Designing a nanobody against a DUF4259 domain-containing protein from Embleya

Target sequence: MGSWGVGPFDNDMATDFVRDLDNSPGSERIVMIERALEASADPSEGFLDHDEAAVAVAAAAIIAASLPGGTPFQVAFEPGSLTGEGLESIPTTVPQLAARALERVIAEDSELDTLWAETNEHEAWRTSVRMLRDSLTEAANEGA

Starting nanobody: EVQLVESGGGLVQAGGSLRLSCVASGITYPDGYRAWYRQPPGNERDWVATILGKDAGSADSVKGRFTVSRDNAKNTLYLQMNSLEPEDTATYYCWDQVTSIWGQGTLVTVSS

The two are predicted to dock like this:
Amino acid sequence: MGSWGVGPFDNDMATDFVRDLDNSPGSERIVMIERALEASADPSEGFLDHDEAAVAVAAAAIIAASLPGGTPFQVAFEPGSLTGEGLESIPTTVPQLAARALERVIAEDSELDTLWAETNEHEAWRTSVRMLRDSLTEAANEGA
Amino acid sequence: EVQLVESGGGLVQAGGSLRLSCVASGITYPDGYRAWYRQPPGNERDWVATILGKDAGSADSVKGRFTVSRDNAKNTLYLQMNSLEPEDTATYYCWDQVTSIWGQGTLVTVSS
Repeated sequence: MGSWGVGPFDNDMATDFVRDLDNSPGSERIVMIERALEASADPSEGFLDHDEAAVAVAAAAIIAASLPGGTPFQVAFEPGSLTGEGLESIPTTVPQLAARALERVIAEDSELDTLWAETNEHEAWRTSVRMLRDSLTEAANEGA
Repeated sequence: EVQLVESGGGLVQAGGSLRLSCVASGITYPDGYRAWYRQPPGNERDWVATILGKDAGSADSVKGRFTVSRDNAKNTLYLQMNSLEPEDTATYYCWDQVTSIWGQGTLVTVSS
């Protein structure tokens, strides 16, 4: 699947996911995000498929941007998309779920991590994922 | 029109310090993802450090020596480079993730 940068929305899977959210009723968006995060965080699956990992990173970035004081990741792709509908109140369990999903994305059995390891951008990509995970972990602790 | 302009490069002795600046114009998202990369002579461009909001991260090769920061009022990204080594010799570039725009670069030469 095509990727043109290390950012959460710099690939086809992420942009397709955002488009799916945008085309969905606001009431369904948090559930779609939770399912994407669960697909990555679920320990019962052995190998984490790179498509699922990419979508989980996008879902986590959307949660981080939706929290109070959040820093937007994707301003240029869809101005005004994802700014509010259905995401006004993030369930208190979701930031922690997102952080766990991201831990799997950079774990040893992650296909996406393995693919990035074949490039000179691996360290940059991993750091971007860790920065996102850390912000979500901090948000989870503040909400607890 | 979005532009990124780096400055602050030059010749410095090993062990010395430099501060690079990257002034952005035409950007309306001051807290966005921005990064420093460097290209050593004859080599590929390597990631150096990233800032997103108030959070920052850096490559292991420069960790503890280089610090990225940002002044949103001036729309300026900084790279404080301490304990410079000859291996840090490179052209340093500023990069904006949202626009995918690169600066023109500023040359840093570290003499032994």

The starting design lies along a helical stretch of the target. Its framework residues Tyr37, Glu44 and Arg45 hydrogen bond to the target's Asn120 and Glu121, while Trp47 rests on Glu123, Ala124 and Thr127. Tyr33 in CDR1 meets the target's Ser128, and CDR2 reaches Met131 and the loop bearing Thr71 and Phe73. Numbering is sequential along each chain, with no antibody scheme applied. All structures and binding effects here are computed, not measured.

1. What does aspartate in place of Val98 do in CDR3? Result: The mutant is predicted to bind more weakly, so the start remains the current lead. Valine grazes the target's Phe73 and Ala76, whereas aspartate packs against Gln74, as Tyr29 now does too. The added contact may not repay the cost of partly burying a charge.

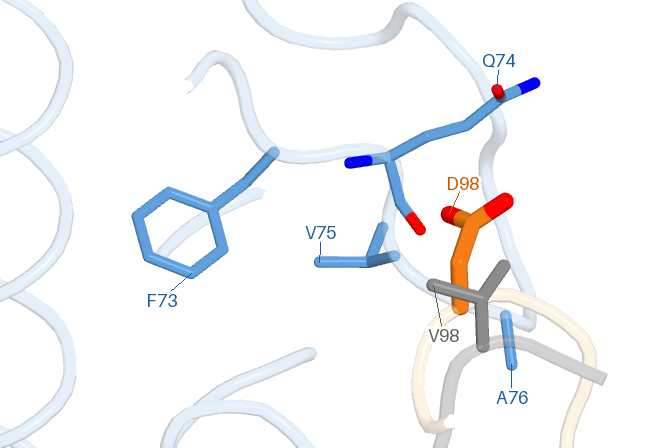
Aspartate (orange) in place of Val98 (gray), with target residues Phe73 to Ala76 (blue). These views use one predicted model apiece and draw its polar contacts as dashes; the description keeps to bonds found in a majority of the models.

2. What about phenylalanine in place of Tyr33, with tyrosine in place of Thr50 in CDR2? Result: The pair is predicted to impair binding severely and is dropped. The original residues touch the target's Ser128 and Met131, respectively, but the mutant has no reliable placement to inspect.

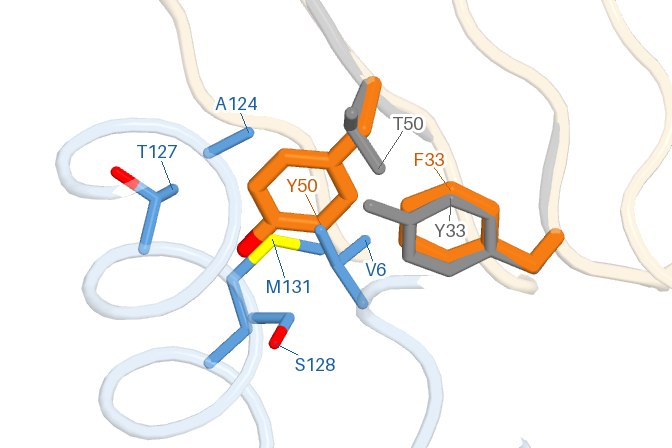
Phe33 and Tyr50 overlaid on the earlier pose, near target Ser128 and Met131.

3. How does tryptophan in place of Thr50 fare alone? Result: Predicted binding is much weaker, and the start is retained. Again no dependable pose emerges. A large ring probably cannot fit where threonine meets the target's Met131.

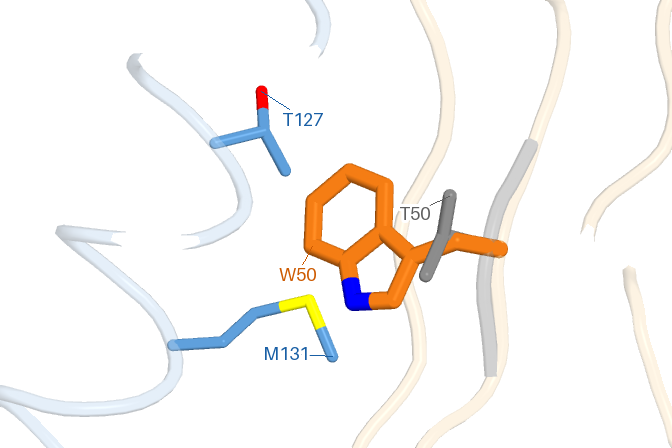
Trp50 overlaid on the earlier pose, near target Thr127 and Met131.

4. What if phenylalanine in place of Tyr33 comes with leucine in place of Thr50? Result: This design is predicted to bind more tightly and becomes the current lead. Phe33 keeps the target's Ser128 and adds Val6 and Gly7, while Leu50 extends from Met131 to Ala124, Thr127 and Ser128. Only position 50 differs from trial 2, suggesting that flexible, nonpolar leucine fits this helix face far better than tyrosine.

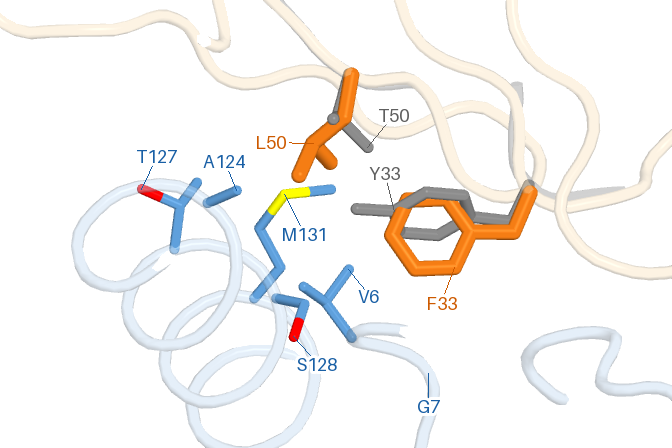
Phe33 and Leu50 with target Val6, Gly7, Ala124, Thr127, Ser128 and Met131.

5. How does CDR2 take methionine in place of Leu52 and isoleucine in place of Gly57? Result: The pair is predicted to be strongly deleterious and is discarded. In the current lead, Leu52 lies on the target's Thr71 and Phe73, and Gly57 skims Thr127 and Met131. Isoleucine may crowd that helix, but without a credible pose the cause is uncertain.

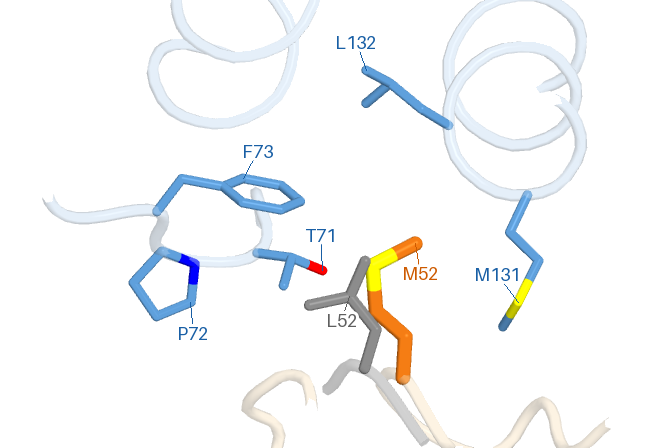
Methionine in place of Leu52, near target Thr71, Phe73 and Met131.

6. What follows from tyrosine in place of Asp55 in CDR2? Result: The mutation is predicted to improve binding and joins the current lead. Aspartate only brushes the target's Met131; tyrosine packs on Met131 and Ser135 and hydrogen bonds to Glu138. Its ring and hydroxyl plausibly suit a surface that runs from nonpolar to acidic.

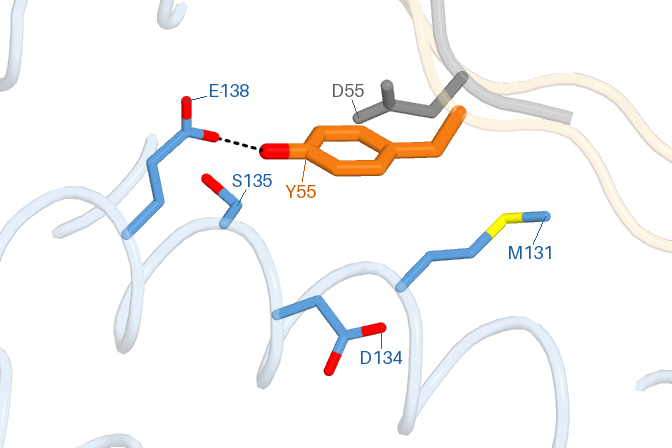
Tyrosine in place of Asp55, with target Met131, Ser135 and Glu138.

7. What about asparagine in place of Pro30 in CDR1, plus phenylalanine in place of Leu52? Result: The pair is predicted to be neutral and is not adopted. Neither residue at position 30 holds a contact. Phe52 keeps the target's Phe73 and trades Pro72 for Thr71, Met131 and Leu132, but the binder's Gln97 loses a hydrogen bond to the target's Asp10, possibly offsetting the gain.

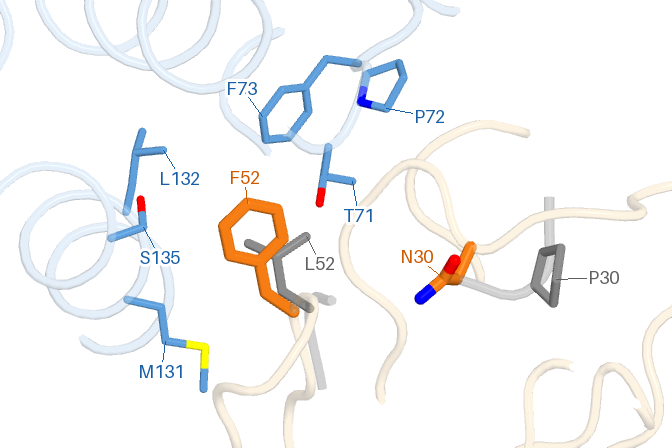
Asn30 and Phe52, with target Thr71, Phe73, Met131 and Leu132.

8. What happens with leucine in place of Phe33 and glycine in place of Leu50? Result: The mutant is predicted to bind far more weakly, leaving the current lead unchanged. Leu33 only skims the target's Val6, Gly7 and Ser128, where the ring packed. Gly50 gives up Ala124 and Thr127 and scarcely reaches Met131. The pose shifts, and shrinking both residues probably leaves the center underfilled.

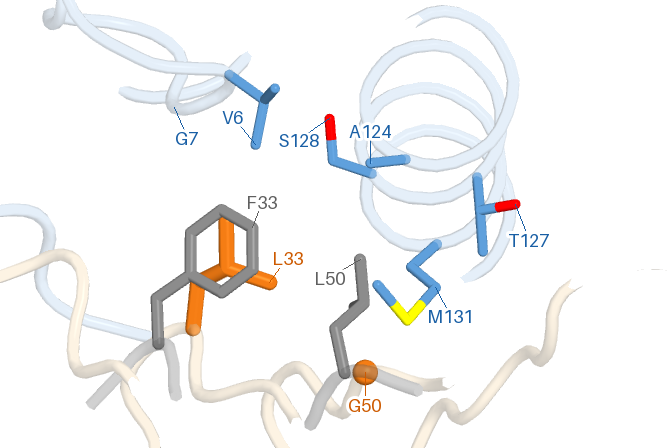
Leu33 and Gly50, with target Val6, Gly7, Thr127 and Met131.

9. What of phenylalanine in place of Tyr29 in CDR1, alongside phenylalanine in place of Leu52? Result: Predicted binding is essentially unchanged, and neither is kept. Position 29 has no lasting contact either way. Phe52 leaves the target's Pro72 for Met131 and Leu132 while holding Phe73, again with no evident net benefit.

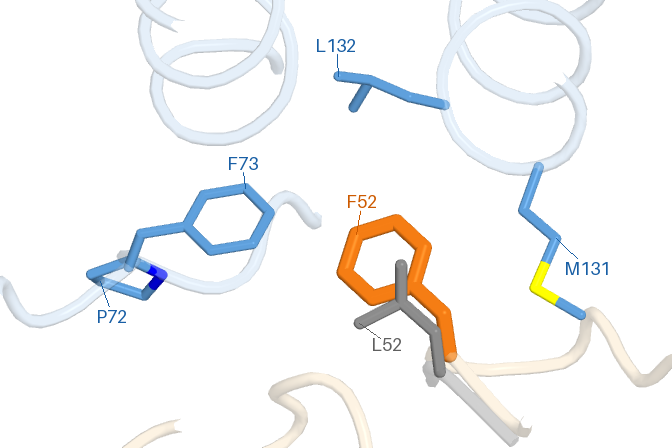
Phenylalanine in place of Leu52, with target Pro72, Phe73, Met131 and Leu132.

10. How do isoleucine in place of Leu50 and phenylalanine in place of Tyr55 fare? Result: They are predicted to impair binding sharply and are set aside. Ile50 loses the target's Ala124. Phe55 still packs on the helix but has no hydroxyl for Glu138. The pose moves, and the binder's Arg45 loses its backbone hydrogen bond to the target's Asn120. Either mutation could be responsible.

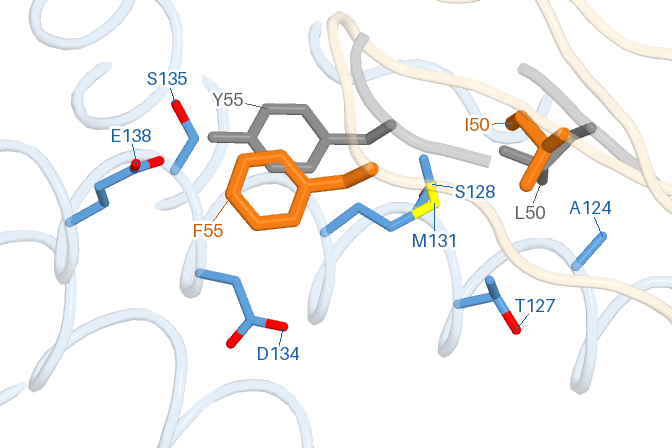
Ile50 and Phe55, with target Ala124, Met131 and Glu138.

11. What does asparagine in place of Tyr55 do? Result: It is predicted to be deleterious, so tyrosine stays. Asparagine hardly reaches the target's Met131 and Ser135, and Glu138 loses both the hydrogen bond and its salt bridge with the binder's Lys54. A short polar group seems unable to replace the ring's reach.

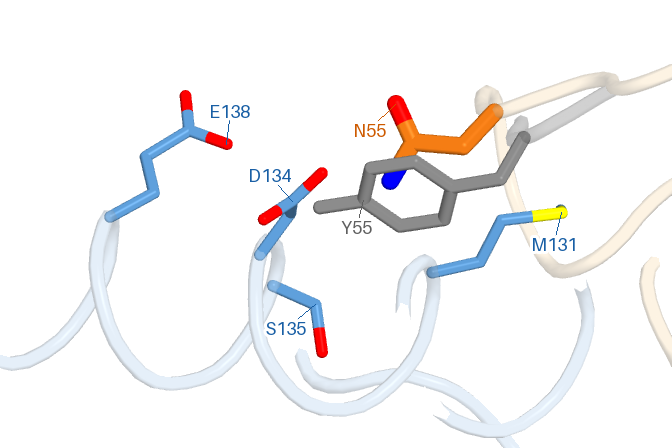
Asparagine in place of Tyr55, with target Met131, Ser135 and Glu138.

12. What about tyrosine in place of both Phe33 and Leu52? Result: The pair is predicted to be neutral, and the current lead stands. In a shifted pose, Tyr33 trades the target's Val6 and Gly7 for Pro8 and hydrogen bonds to the Ser128 backbone. Tyr52 moves from Pro72 and Phe73 to Met131 and Leu132. Gains and losses appear to balance.

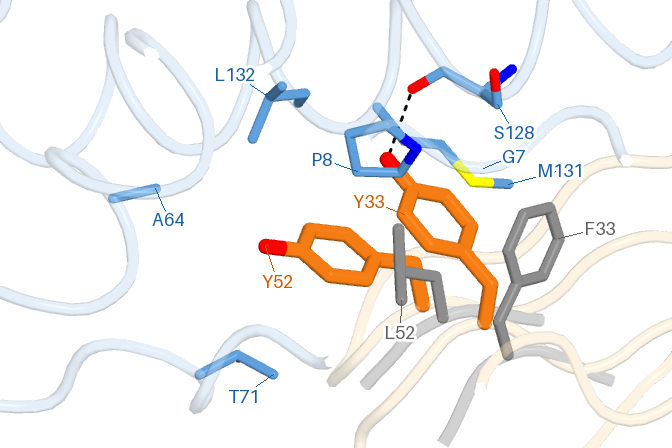
Tyr33 and Tyr52, with target Pro8, Ser128, Met131 and Leu132.

13. What comes of tryptophan in place of Leu50 with serine in place of Gly57? Result: Binding is predicted to be far weaker, and both are dropped. No trustworthy pose is found. As in trial 3, tryptophan is probably too bulky beside the target's Thr127 and Met131; serine's share is unknown.

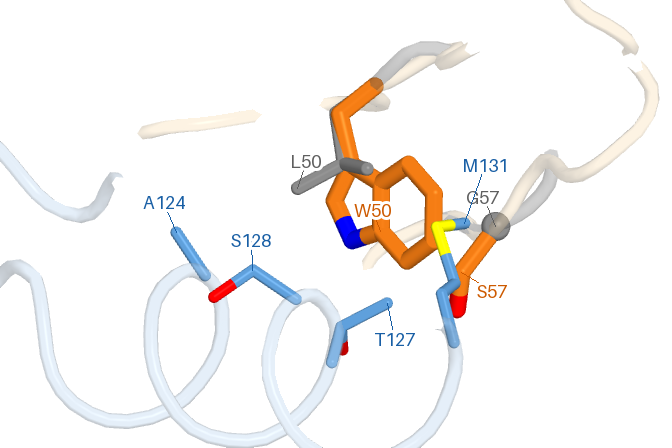
Trp50 and Ser57 overlaid on the earlier pose, near target Thr127 and Met131.

14. What if phenylalanine in place of Leu52 accompanies aspartate in place of Val98? Result: The combination is predicted to be beneficial and becomes the current lead. Phe52 leaves the target's Pro72 and spans Thr71, Phe73, Met131 and Leu132. Asp98 meets Gln74, where valine had no stable contact, and the pose shifts, with Tyr29 now against Phe73 and Gln74. Neither mutation featured in an earlier predicted gain, so the benefit may depend on their pairing or on the surrounding residues.

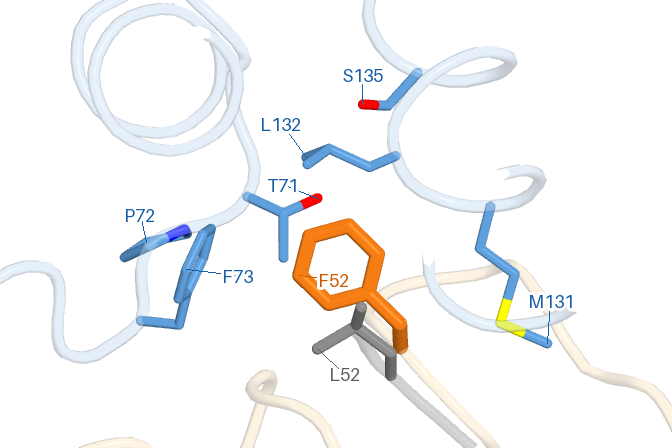
Phenylalanine in place of Leu52, with target Thr71, Phe73, Met131 and Leu132.

15. What about phenylalanine in place of Tyr29, asparagine in place of Pro30 and, in CDR3, valine in place of Thr99? Result: This design is predicted to bind more tightly and takes over as the current lead. Phe29 lets go of the target's Phe73 and Gln74, while Asn30 gains Thr71 and Val99 grazes Val75. The binder's Trp95 and Gln97 pick up the target's Gly7 and Phe73, respectively. The loops may settle better, but no single mutation can be credited.

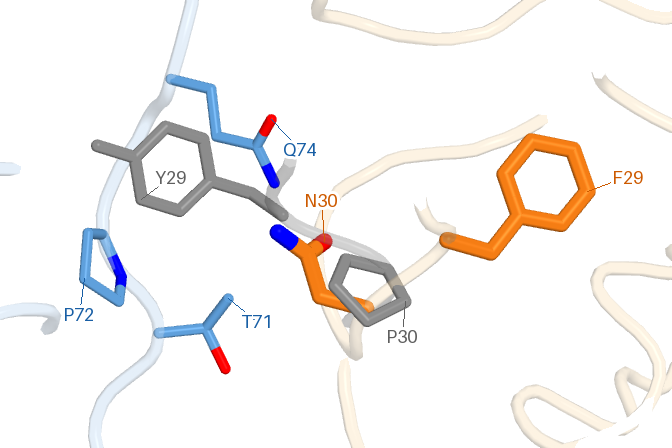
Phe29 and Asn30 near target Thr71 and Gln74, with the old binder overlaid on the new pose.

16. What does phenylalanine in place of Gln97 do in CDR3? Result: It is predicted to be neutral and is not kept. The side chain moves from the target's Phe73 to Val6 and Gly7, which the binder's Trp95 then loses. One ring apparently just displaces another.

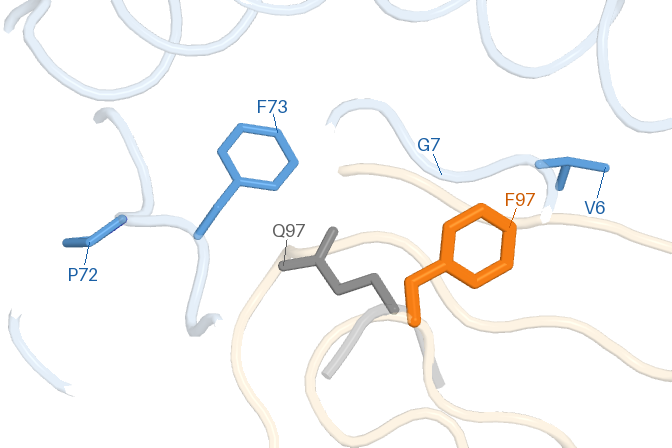
Phenylalanine in place of Gln97, with target Val6, Gly7 and Phe73.

The best design is that of trial 15, carrying Phe29, Asn30, Phe33, Leu50, Phe52, Tyr55, Asp98 and Val99. It has a confidently modelled interface and is predicted to bind far more tightly than the start.

Final nanobody: EVQLVESGGGLVQAGGSLRLSCVASGITFNDGFRAWYRQPPGNERDWVALIFGKYAGSADSVKGRFTVSRDNAKNTLYLQMNSLEPEDTATYYCWDQDVSIWGQGTLVTVSS

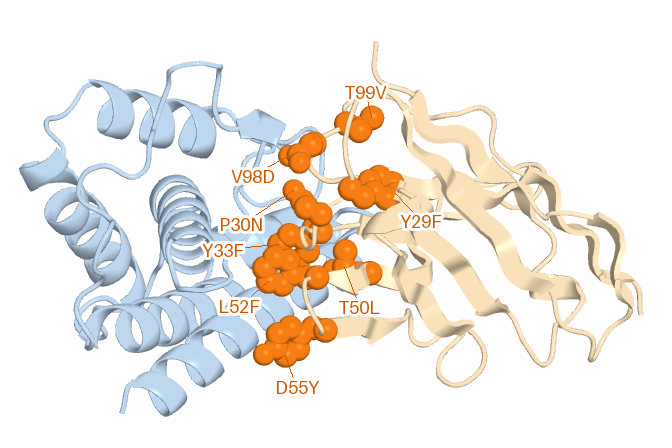
The final complex, with the target pale blue, the binder pale orange and the mutated side chains as orange spheres.

What does this target want from a binder? The predictions favor nonpolar packing around its Thr127, Ser128, Met131 and Leu132, supplied by an aromatic ring at binder position 33, leucine at 50 and, in the final setting, phenylalanine at 52. They favor tyrosine at 55, covering the helix and joining Lys54 in bonding to the target's Glu138. The framework retains its hydrogen bonds to the target's Asn120 and Glu121 and the packing of Trp47. At the edge, binder Trp95 covers the target's Val6 and Gly7, and Asp98 bonds to the Gln74 backbone, though aspartate is favored only in combination.

The predictions argue against large rings at binder position 50, short polar residues at 55, and shrinking 33 and 50 together. Gly57 is best left alone for now: both replacements come with much weaker predicted binding, although neither is tested on its own.